User: The target is a growth inhibitor from Halobacteria: MRDERCDVVIAVDPFRGDSSGRPFLIVGSEETPFHGEQYIALSLTTRTWYDERLPLNEGDWDDGGAPRSSSIMPWSVNSIDADLIERYQGRLGTDVVDEATTRLVEYVGPD

The starting binder is an antibody Fv: VH: QVQLVQSGAEVKKPGASVKVSCKAFGYTSLDEYAHWVRQAPGQGLEWVGWIMMQYRTTNYAQKFQGRVTMTRDTSISTAYMELSRLRSDDTAVYYCARSSQYDTDGVIWGQGTMVTVSS VL: DIQMTQSPSSVSASVGDRVTIACRASESVEKHVNWYQQRPGKAPQLLIYAADFLESGVPSRFSGSGSGTDFTLTINSLQPEDFATYYCQQDYSPRETFGGGTKLEIK

Modelled complex:
């Protein structure tokens, strides 16, 4: 089964030897070119000092969750190859994902 | 596996500058912080600052503002700390450390670099 | 900058003892406190992150607790290798700070 928008996945850098990988929120839709092979994603952080972060609450998770208090970084856009995804961590509700992508659009939008 | 290797010990005179390097081996991540922490002989740990490896963003402890500059070269996975207008109380071991945006990745420390400032 | 006040500055204890080390922040840091162990001549090593999560590979006799301004590190049943200096550190603020350290010595 392919990963989908709102899924949080653990993906690794293939050059990090003993790293367990990091969580990424998939924000790209099925209409994205090459969906299923690569994904548009936002990084998560446990750091609290970015005012621009979007903090996640327990209720923001529709499934699964994080063992630690985490936030979305709407400015930290990544292209993630499906081959680098190790596992599914959970799924966020569409409201918080839509808020995150709205903030991303404000950073990159036409202007 | 993953190692941080720092440049060798330095002996400097008061008023000089020192630049310490910290090279990462075994991985190439850009979303990490490179921290610098010093420890004077017989004293506790003192945070100097950090630089984001992907960006040029830095944060320095207040007491080092204006004297410290942190830089990096991502093509060789190396962070640098330069401390200027050295004085004898800057004599310390200077450690680098790497952490990430997500705490579960742990923290990796370099071996330390002794900087001695003698008049 | 947020001040981290650590107590006691030193403690003498015997193998098998239970030791508690306290750390107080000058303002709330929520749960963003880390604990480090430093053996003589070595770089520090992370023991506890986010106040109460055990770092991978750290023995279960170490535990942390606290939130807000008051934090503790507890070592149950001390072992010979636990005689070292312990530091708390906050990373709630981008300008991080360490506590003054607690030296744990064999009695």
């Amino acid at each position: 089964m392919r990963d989908e928008r709102c899924d949080v996945v653990i993906a690794v850098d293939p050059f990090r030897g003993d790293s367990s990988g990091r969580p990424f929120l998939i924000v790209g839709s099925e209409e994205t070119p090459f969906h299923g092979e690569q994904y548009i994603a936002l990084s998560l952080t446990t750091r609290t000092w970015y005012d621009e972060r979007l903090p996640l609450n327990e209720g923001d998770w529709d499934d699964g969750g994080a063992p630690r208090s985490s936030s979305i970084m709407p400015w930290s856009v990544n292209s993630i190859d499906a081959d680098l995804i190790e596992r599914y961590q959970g799924r966020l509700g569409t409201d918080v994902v839509d808020e995150a992508t709205t903030r991303l659009v404000e950073y990159v939008g036409p202007d | 596996q993953v190692q941080l290797v720092q440049s060798g010990a330095e002996v400097k005179k008061p008023g000089a500058s020192v630049k310490v390097s910290c090279k990462a081996f075994g991985y190439t991540s850009l979303d990490e912080y490179a921290h610098w922490v010093r420890q004077a002989p017989g004293q506790g740990l003192e945070w100097v600052g950090w630089i984001m490896m992907q960006y040029r963003t830095t944060n320095y402890a207040q007491k080092f503002q204006g004297r410290v500059t942190m830089t990096r070269d991502t093509s060789i996975s190396t962070a640098y700390m330069e401390l200027s207008r050295l004085r004898s109380d800057d004599t310390a071991v200077y450690y680098c450390a790497r952490s990430s945006q997500y705490d579960t990745d742990g923290v990796i420390w370099g071996q330390g670099t002794m900087v001695t400032v003698s008049s | 900058d947020i001040q981290m006040t650590q107590s006691p500055s030193s403690v003498s204890a015997s193998v098998g003892d239970r030791v508690t080390i306290a750390c107080r922040a000058s303002e709330s840091v929520e749960k963003h406190v880390n604990w480090y162990q430093q053996r003589p001549g070595k770089a520090p090593q992370l023991l506890i992150y986010a106040a109460d999560f055990l770092e991978s590979g750290v023995p279960s006799r170490f535990s942390g607790s606290g939130s807000g301004t008051d934090f503790t590190l507890t070592i149950n049943s001390l072992q010979p290798e636990d005689f070292a200096t312990y530091y708390c550190q906050q990373d709630y603020s981008p300008r991080e700070t360490f506590g003054g350290g607690t030296k744990l010595e064999i009695k």

Where do they meet?

Expert: Mainly at the target's T45 to Y50 loop, held by heavy-chain CDR-H3, heavy-chain Y33 and light-chain CDR-L3. Target R16 and R22 lie against the heavy chain, and target P67 and R68 against light-chain CDR-L2. Numbering is sequential along each chain. Every structure and binding outcome here is a computed prediction, not a measurement.

User: Call the best design so far the parent. Heavy-chain S29 rests against target R16, and light-chain A50 against target R68. Evaluate heavy-chain S29->D with light-chain A50->E.

Expert: Predicted affinity decreases, so the start remains the parent. Acids beside arginines look complementary, but no reliable pose emerges to show what goes amiss.

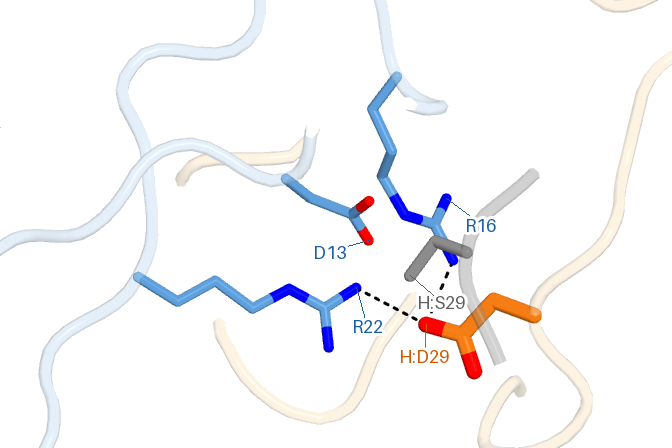
Heavy-chain S29->D near target D13, R16 and R22, with the old side chain gray, the new orange and target residues blue. The close-ups each come from a single predicted structure, whose polar contacts are dashed; the text goes by what most predictions agree on, which may be fewer bonds.

User: Heavy-chain T104 grazes target S20 and R68. Is T104->S an improvement?

Expert: Yes, a predicted improvement, and this variant becomes the parent. The serine makes no lasting target contact. Losing a methyl group may ease crowding in CDR-H3.

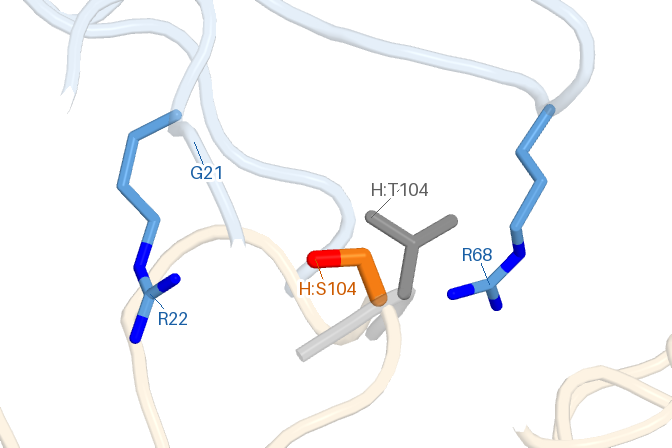
Heavy-chain T104->S near target G21, R22 and R68.

User: Heavy-chain A34 and R56 have no stable contact with the target. Do A34->S and R56->G together make a better binder?

Expert: Yes, a far better one by prediction, and both carry forward. Neither new residue engages the target, but heavy-chain D31 regains a salt bridge with target R22, and heavy-chain Y55 now meets target Y50 and W75. The effect is probably indirect, through loop shape, and neither mutation can be credited alone.

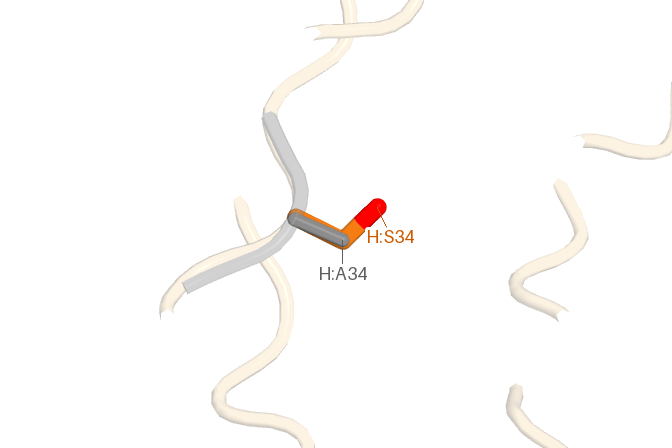
Heavy-chain A34->S, with no target residue close enough to draw.

User: Heavy-chain Y33 lies against target R47 and W49 and hydrogen-bonds to target W49 and Y50. What happens with Y33->I?

Expert: Predicted binding goes down. Isoleucine keeps only the packing against target W49. The pose shifts, trading the heavy-chain D31 and Y55 contacts for others with target R47 and Y50. The position seems to need tyrosine's combination of a broad ring and a hydroxyl.

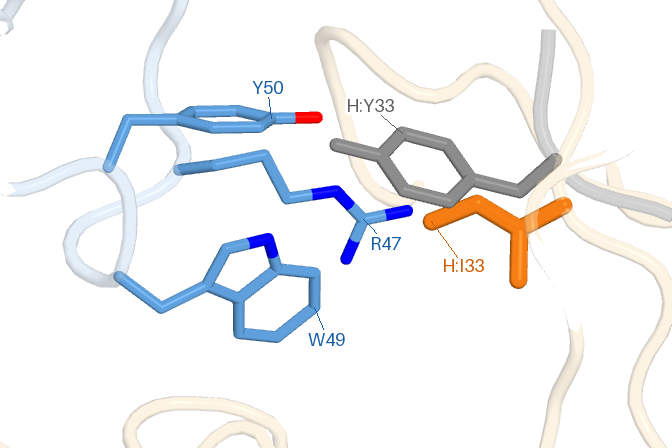
Heavy-chain Y33->I near target R47, W49 and Y50.

User: Heavy-chain Q101 hydrogen-bonds to target T45, T46 and Y50 and touches target M73. Light-chain E96 brushes target W49, while light-chain K31 has no regular partner. Evaluate heavy-chain Q101->V with light-chain K31->S and E96->P.

Expert: Predicted affinity increases, and all three join the parent. In a shifted pose, the valine makes a backbone hydrogen bond to target Y50, and heavy-chain Y102 gains contacts with target S43 and T45. Some contacts go, including heavy-chain D31's salt bridge. CDR-H3 may sit better overall, though the mutations' contributions cannot be separated.

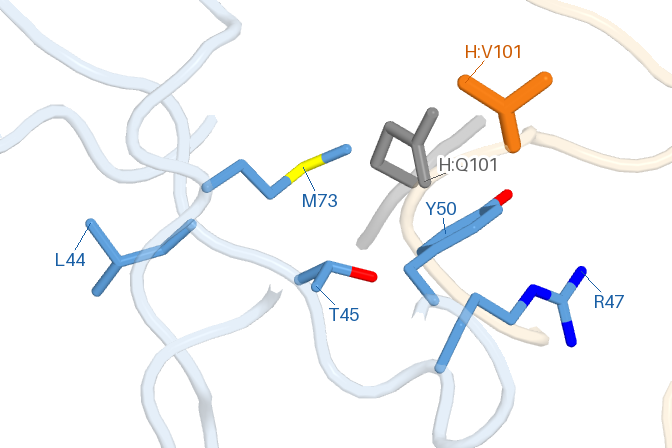
Heavy-chain Q101->V near target L44, T45, R47, Y50 and M73.

User: Heavy-chain Y102 nestles against target R22, S43 and M73. Heavy-chain D103 bonds with target R22, T46 and R47, and light-chain F53 covers target P67 and R68. Are heavy-chain Y102->T and D103->W with light-chain F53->D an improvement?

Expert: No, a large predicted step backward, with no dependable pose. Removing two packing rings while replacing a salt-bridging acid with a bulky indole probably strips away too much support.

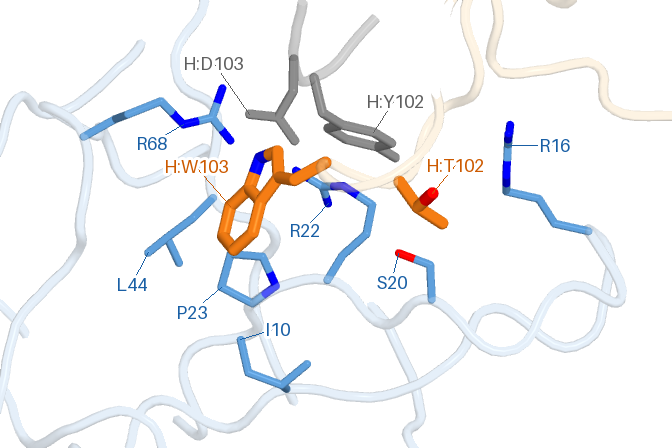
Heavy-chain D103->W and Y102->T, laid onto the parent's pose, near target residues including R16, R22, L44 and R68.

User: Heavy-chain S100 and light-chain Y92 make backbone hydrogen bonds to target R47 and T48 respectively, and light-chain S93 skims target W49. Does heavy-chain S100->E with light-chain Y92->H and S93->W make a better binder?

Expert: No, it is predicted to be far poorer and cannot be placed with confidence. Larger residues at either serine may crowd the target loop, but the cause is not isolated.

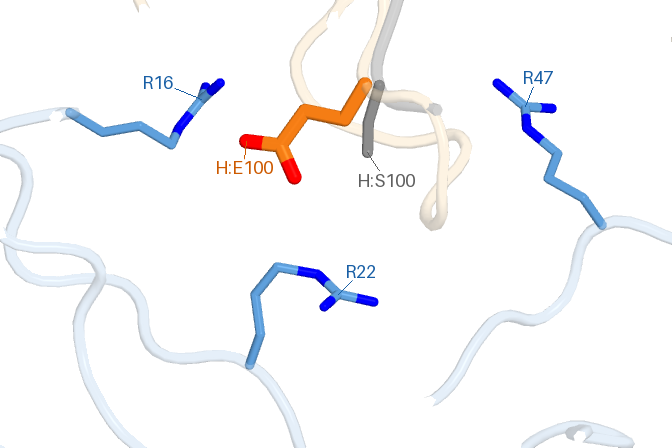
Heavy-chain S100->E, laid onto the parent's pose, near target R16, R22 and R47.

User: Besides its ring contacts, heavy-chain Y102 bonds through its backbone to target T45, T46 and R47. What happens with Y102->F?

Expert: Binding is expected to stay put, and the parent stands. Phenylalanine keeps the packing on target R22, S43 and M73 and the bonds to target T45 and T46, so the hydroxyl appears dispensable.

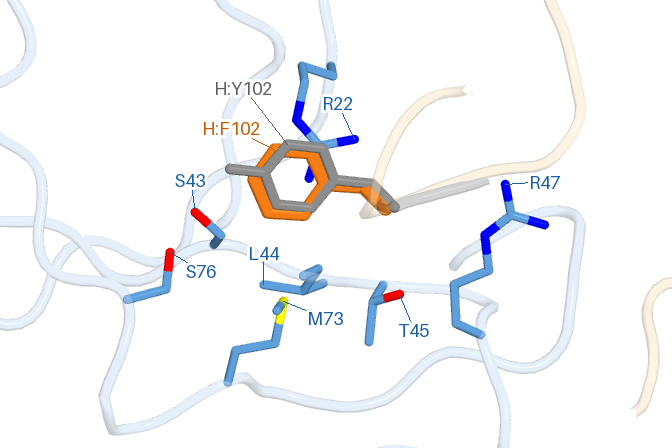
Heavy-chain Y102->F near target residues including R22, S43, T45 and M73.

User: Heavy-chain Y27 leans on target R16. Evaluate Y27->D.

Expert: There is no discernible effect on predicted affinity, so tyrosine stays. Aspartate keeps the contact and adds a salt bridge with target R16. The cost of pulling water off both charges may offset their attraction.

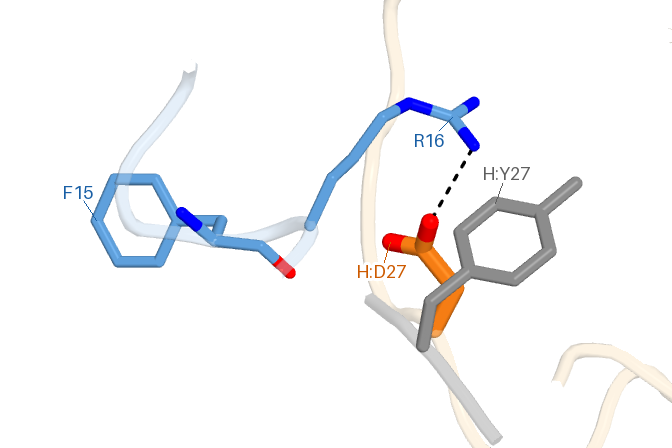
Heavy-chain Y27->D near target F15 and R16.

User: Heavy-chain V101 makes a backbone hydrogen bond to target Y50. Is V101->W an improvement?

Expert: No, the prediction is a large step backward. Tryptophan packs against target W75, but the bond to target Y50 disappears. Glutamine and valine both fit here, so the indole is probably too bulky for CDR-H3 to seat properly.

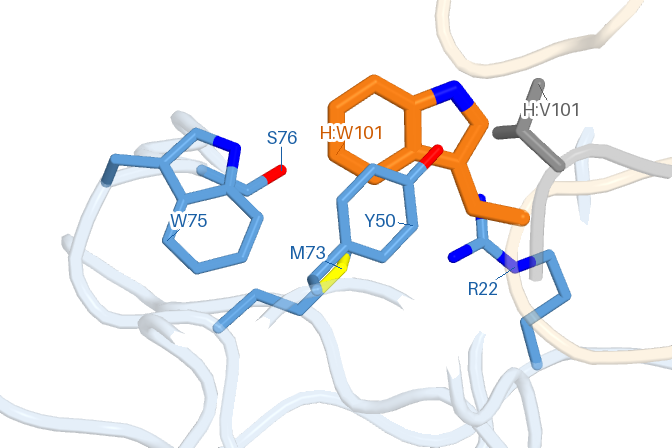
Heavy-chain V101->W near target R22, Y50, M73, W75 and S76.

User: Light-chain Y49 contacts target R68, light-chain F53 target P67 and R68, and light-chain Y92 target T48. Do Y49->N, F53->W and Y92->N make a better binder?

Expert: No, a poorer one in the prediction. Tryptophan preserves the old contacts, but light-chain N49 lets go of target R68, and light-chain N92 keeps only its backbone bond to target T48. Lost aromatic packing is a plausible cause, though no single mutation can be blamed.

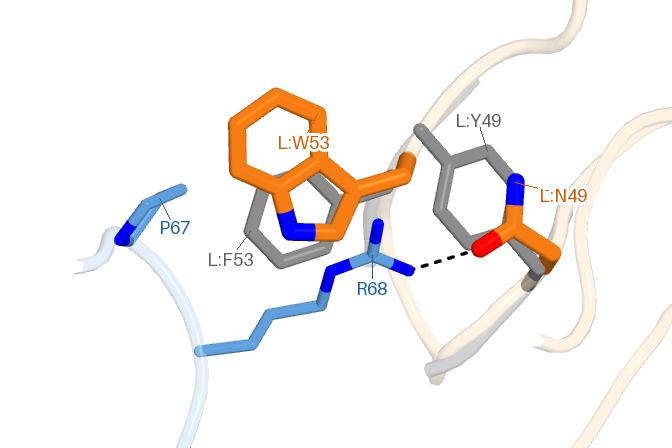
Light-chain F53->W and Y49->N near target P67 and R68.

User: Light-chain S93 only brushes target W49. What happens with S93->G?

Expert: Modelled binding goes down. Glycine lightly touches target T48 and W49, while heavy-chain Y102 and D103 lose bonds to target R47, R22 and T46. A more flexible CDR-L3 might unsettle neighboring CDR-H3, but the local contacts do not explain the drop.

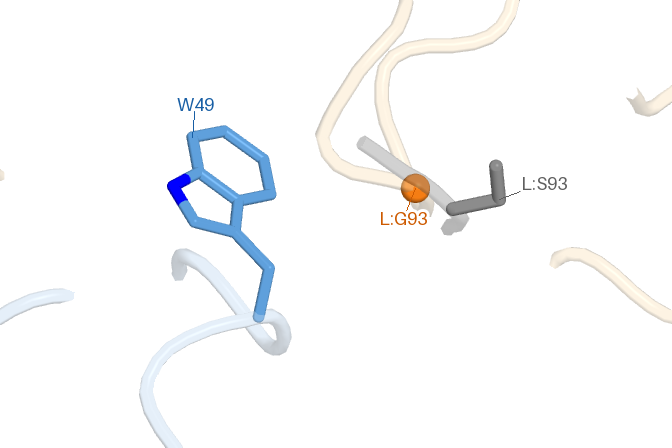
Light-chain S93->G near target W49.

User: Heavy-chain Y102 sits against target R22, S43 and M73, with light-chain S93 at the edge of target W49. Evaluate heavy-chain Y102->T with light-chain S93->W.

Expert: Predicted affinity decreases sharply, leaving no trustworthy pose. Each mutation also appears in an earlier variant that fares badly, but neither appears alone. The lost ring, the added bulk or both could be responsible.

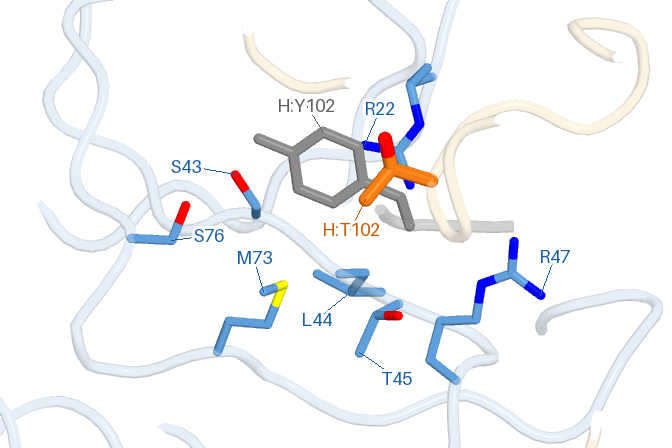
Heavy-chain Y102->T, laid onto the parent's pose, near target residues including R22, S43 and M73.

User: Light-chain Y49, a framework residue, presses on target R68. Is Y49->T an improvement?

Expert: No, it is predicted to be on par, and the parent is kept. Threonine hardly reaches target R68, while heavy-chain S29 and S99 gain hydrogen bonds to target F15 and R47 respectively. Either this ring contributes little or those gains compensate.

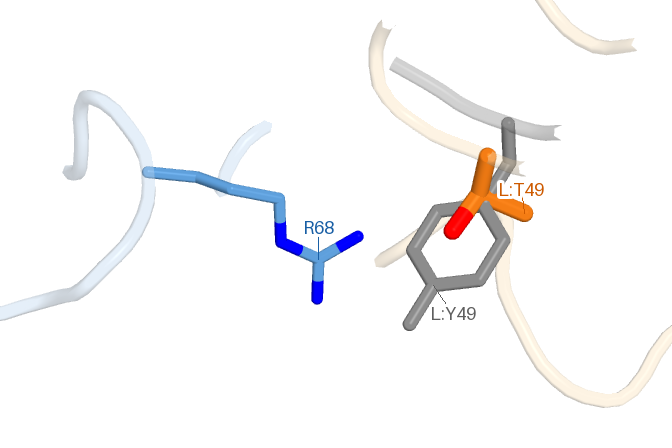
Light-chain Y49->T near target R68.

User: Heavy-chain D103 forms a salt bridge with target R22 and hydrogen bonds with target T46 and R47. Does D103->S make a better binder?

Expert: No, the two are level in predicted binding, so aspartate stays. Serine retains only the backbone bond to target R47, but heavy-chain V101 gains a bond to target T45, and heavy-chain Y102 one to target R22. The polar network seems able to rearrange around a small residue.

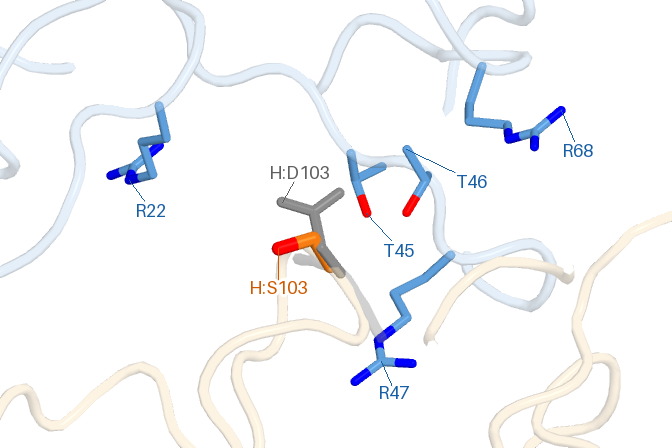
Heavy-chain D103->S near target R22, T45, T46, R47 and R68.

User: Heavy-chain Y27 contacts target R16, heavy-chain T28 grazes target F15, and light-chain Y49 contacts target R68. What happens with heavy-chain Y27->F and T28->I plus light-chain Y49->V?

Expert: Predicted binding stays put, as does the parent. Phenylalanine spreads over target F15, R16 and G17, and isoleucine pairs backbones with target F15. Valine scarcely meets target R68, which gains a salt bridge with heavy-chain D105. These flanking contacts appear interchangeable.

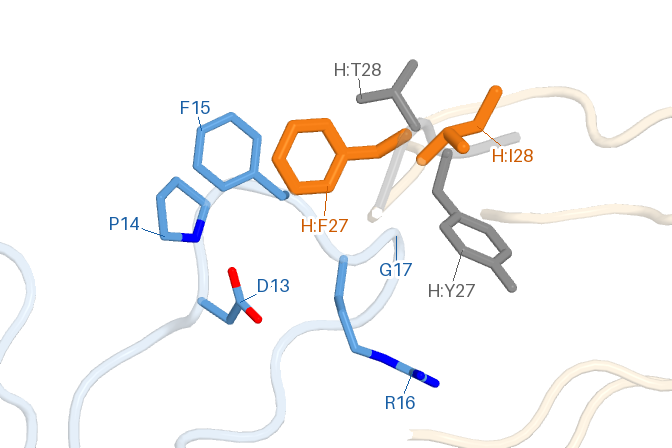
Heavy-chain Y27->F and T28->I near target D13, P14, F15, R16 and G17.

User: Light-chain H32 rests on target T48, heavy-chain Y27 on target R16, and heavy-chain Y102 on target R22, S43 and M73. Evaluate heavy-chain Y27->H and Y102->F with light-chain H32->Y.

Expert: Computed affinity shows no discernible change, so none is kept. Histidine makes only glancing contacts, phenylalanine preserves the old ones, and the new tyrosine packs against target T46 and T48 and bonds to the former's backbone. Heavy-chain S104 loses a hydrogen bond to target R47. Small gains and losses may cancel.

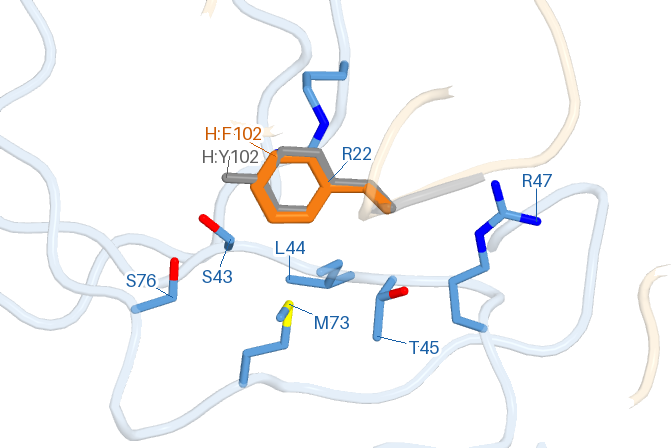
Heavy-chain Y102->F near target residues including R22, S43, R47 and M73.

User: In the parent, heavy-chain S104 hydrogen-bonds to target R47, light-chain F53 covers target P67 and R68, and light-chain S93 skims target W49. Is heavy-chain S104->N with light-chain F53->Y and S93->F an improvement?

Expert: No, it is a large predicted step backward, without a reliable pose. Every variant with a large aromatic at light-chain 93 behaves this way, suggesting crowding near target W49, although each carries other mutations too.

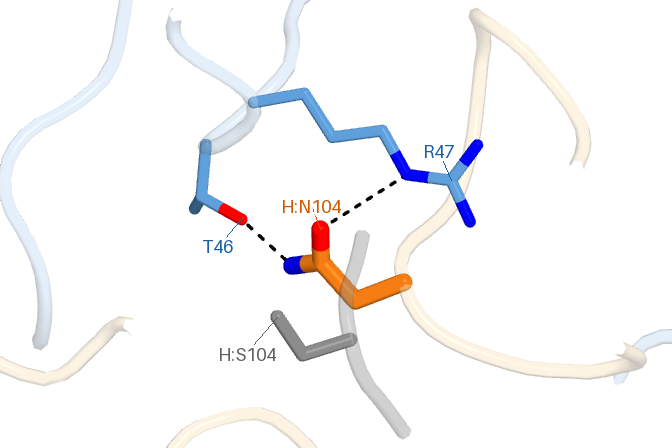
Heavy-chain S104->N near target T46 and R47.

User: Which design ranks highest overall?

Expert: The parent carrying heavy-chain A34->S, R56->G, Q101->V and T104->S with light-chain K31->S and E96->P. It is predicted to bind far better than the start, with a confidently modelled interface.

Its sequence is: VH: QVQLVQSGAEVKKPGASVKVSCKAFGYTSLDEYSHWVRQAPGQGLEWVGWIMMQYGTTNYAQKFQGRVTMTRDTSISTAYMELSRLRSDDTAVYYCARSSVYDSDGVIWGQGTMVTVSS VL: DIQMTQSPSSVSASVGDRVTIACRASESVESHVNWYQQRPGKAPQLLIYAADFLESGVPSRFSGSGSGTDFTLTINSLQPEDFATYYCQQDYSPRPTFGGGTKLEIK

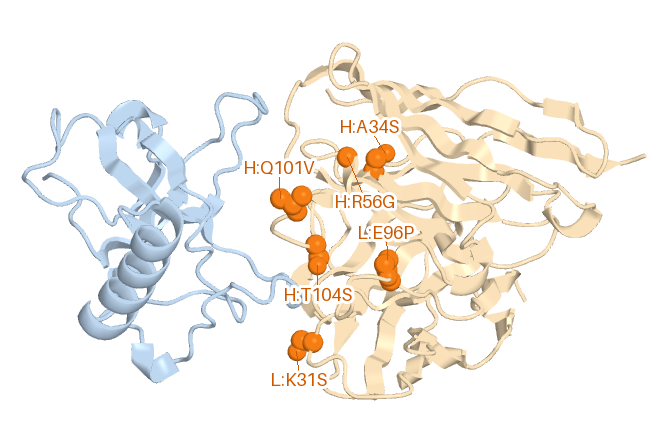
The whole final complex, with the target pale blue, the binder pale orange and side chains that differ from the start as orange spheres.

User: What does this target want from a binder?

Expert: The predictions favor a CDR-H3 whose backbone, from heavy-chain 100 to 103, hydrogen-bonds along the target's T45 to Y50 loop. That goes with a compact residue such as valine at heavy-chain 101, aspartate or serine at 103, and serine at 104. Heavy-chain 102 suits tyrosine or phenylalanine, whose ring lies against target R22, S43 and M73.

Around that core, they favor heavy-chain Y33 for target W49 and Y50, and serine at light-chain 93. The best design also keeps light-chain Y92 on target T48, light-chain F53 on target P67 and R68, and light-chain D91 paired with target R47, though none is varied alone. Heavy-chain S34 and G56 help as a pair without steady target contact. Heavy-chain 27 and light-chain 49 are tolerant, and an extra salt bridge on the flanks brings no predicted gain.

The predictions argue against tryptophan at heavy-chain 101, isoleucine at heavy-chain 33 and glycine at light-chain 93. On the weaker evidence of combined mutations, they also disfavor threonine at heavy-chain 102, large aromatics at light-chain 93, and acids placed together at heavy-chain 29 and light-chain 50.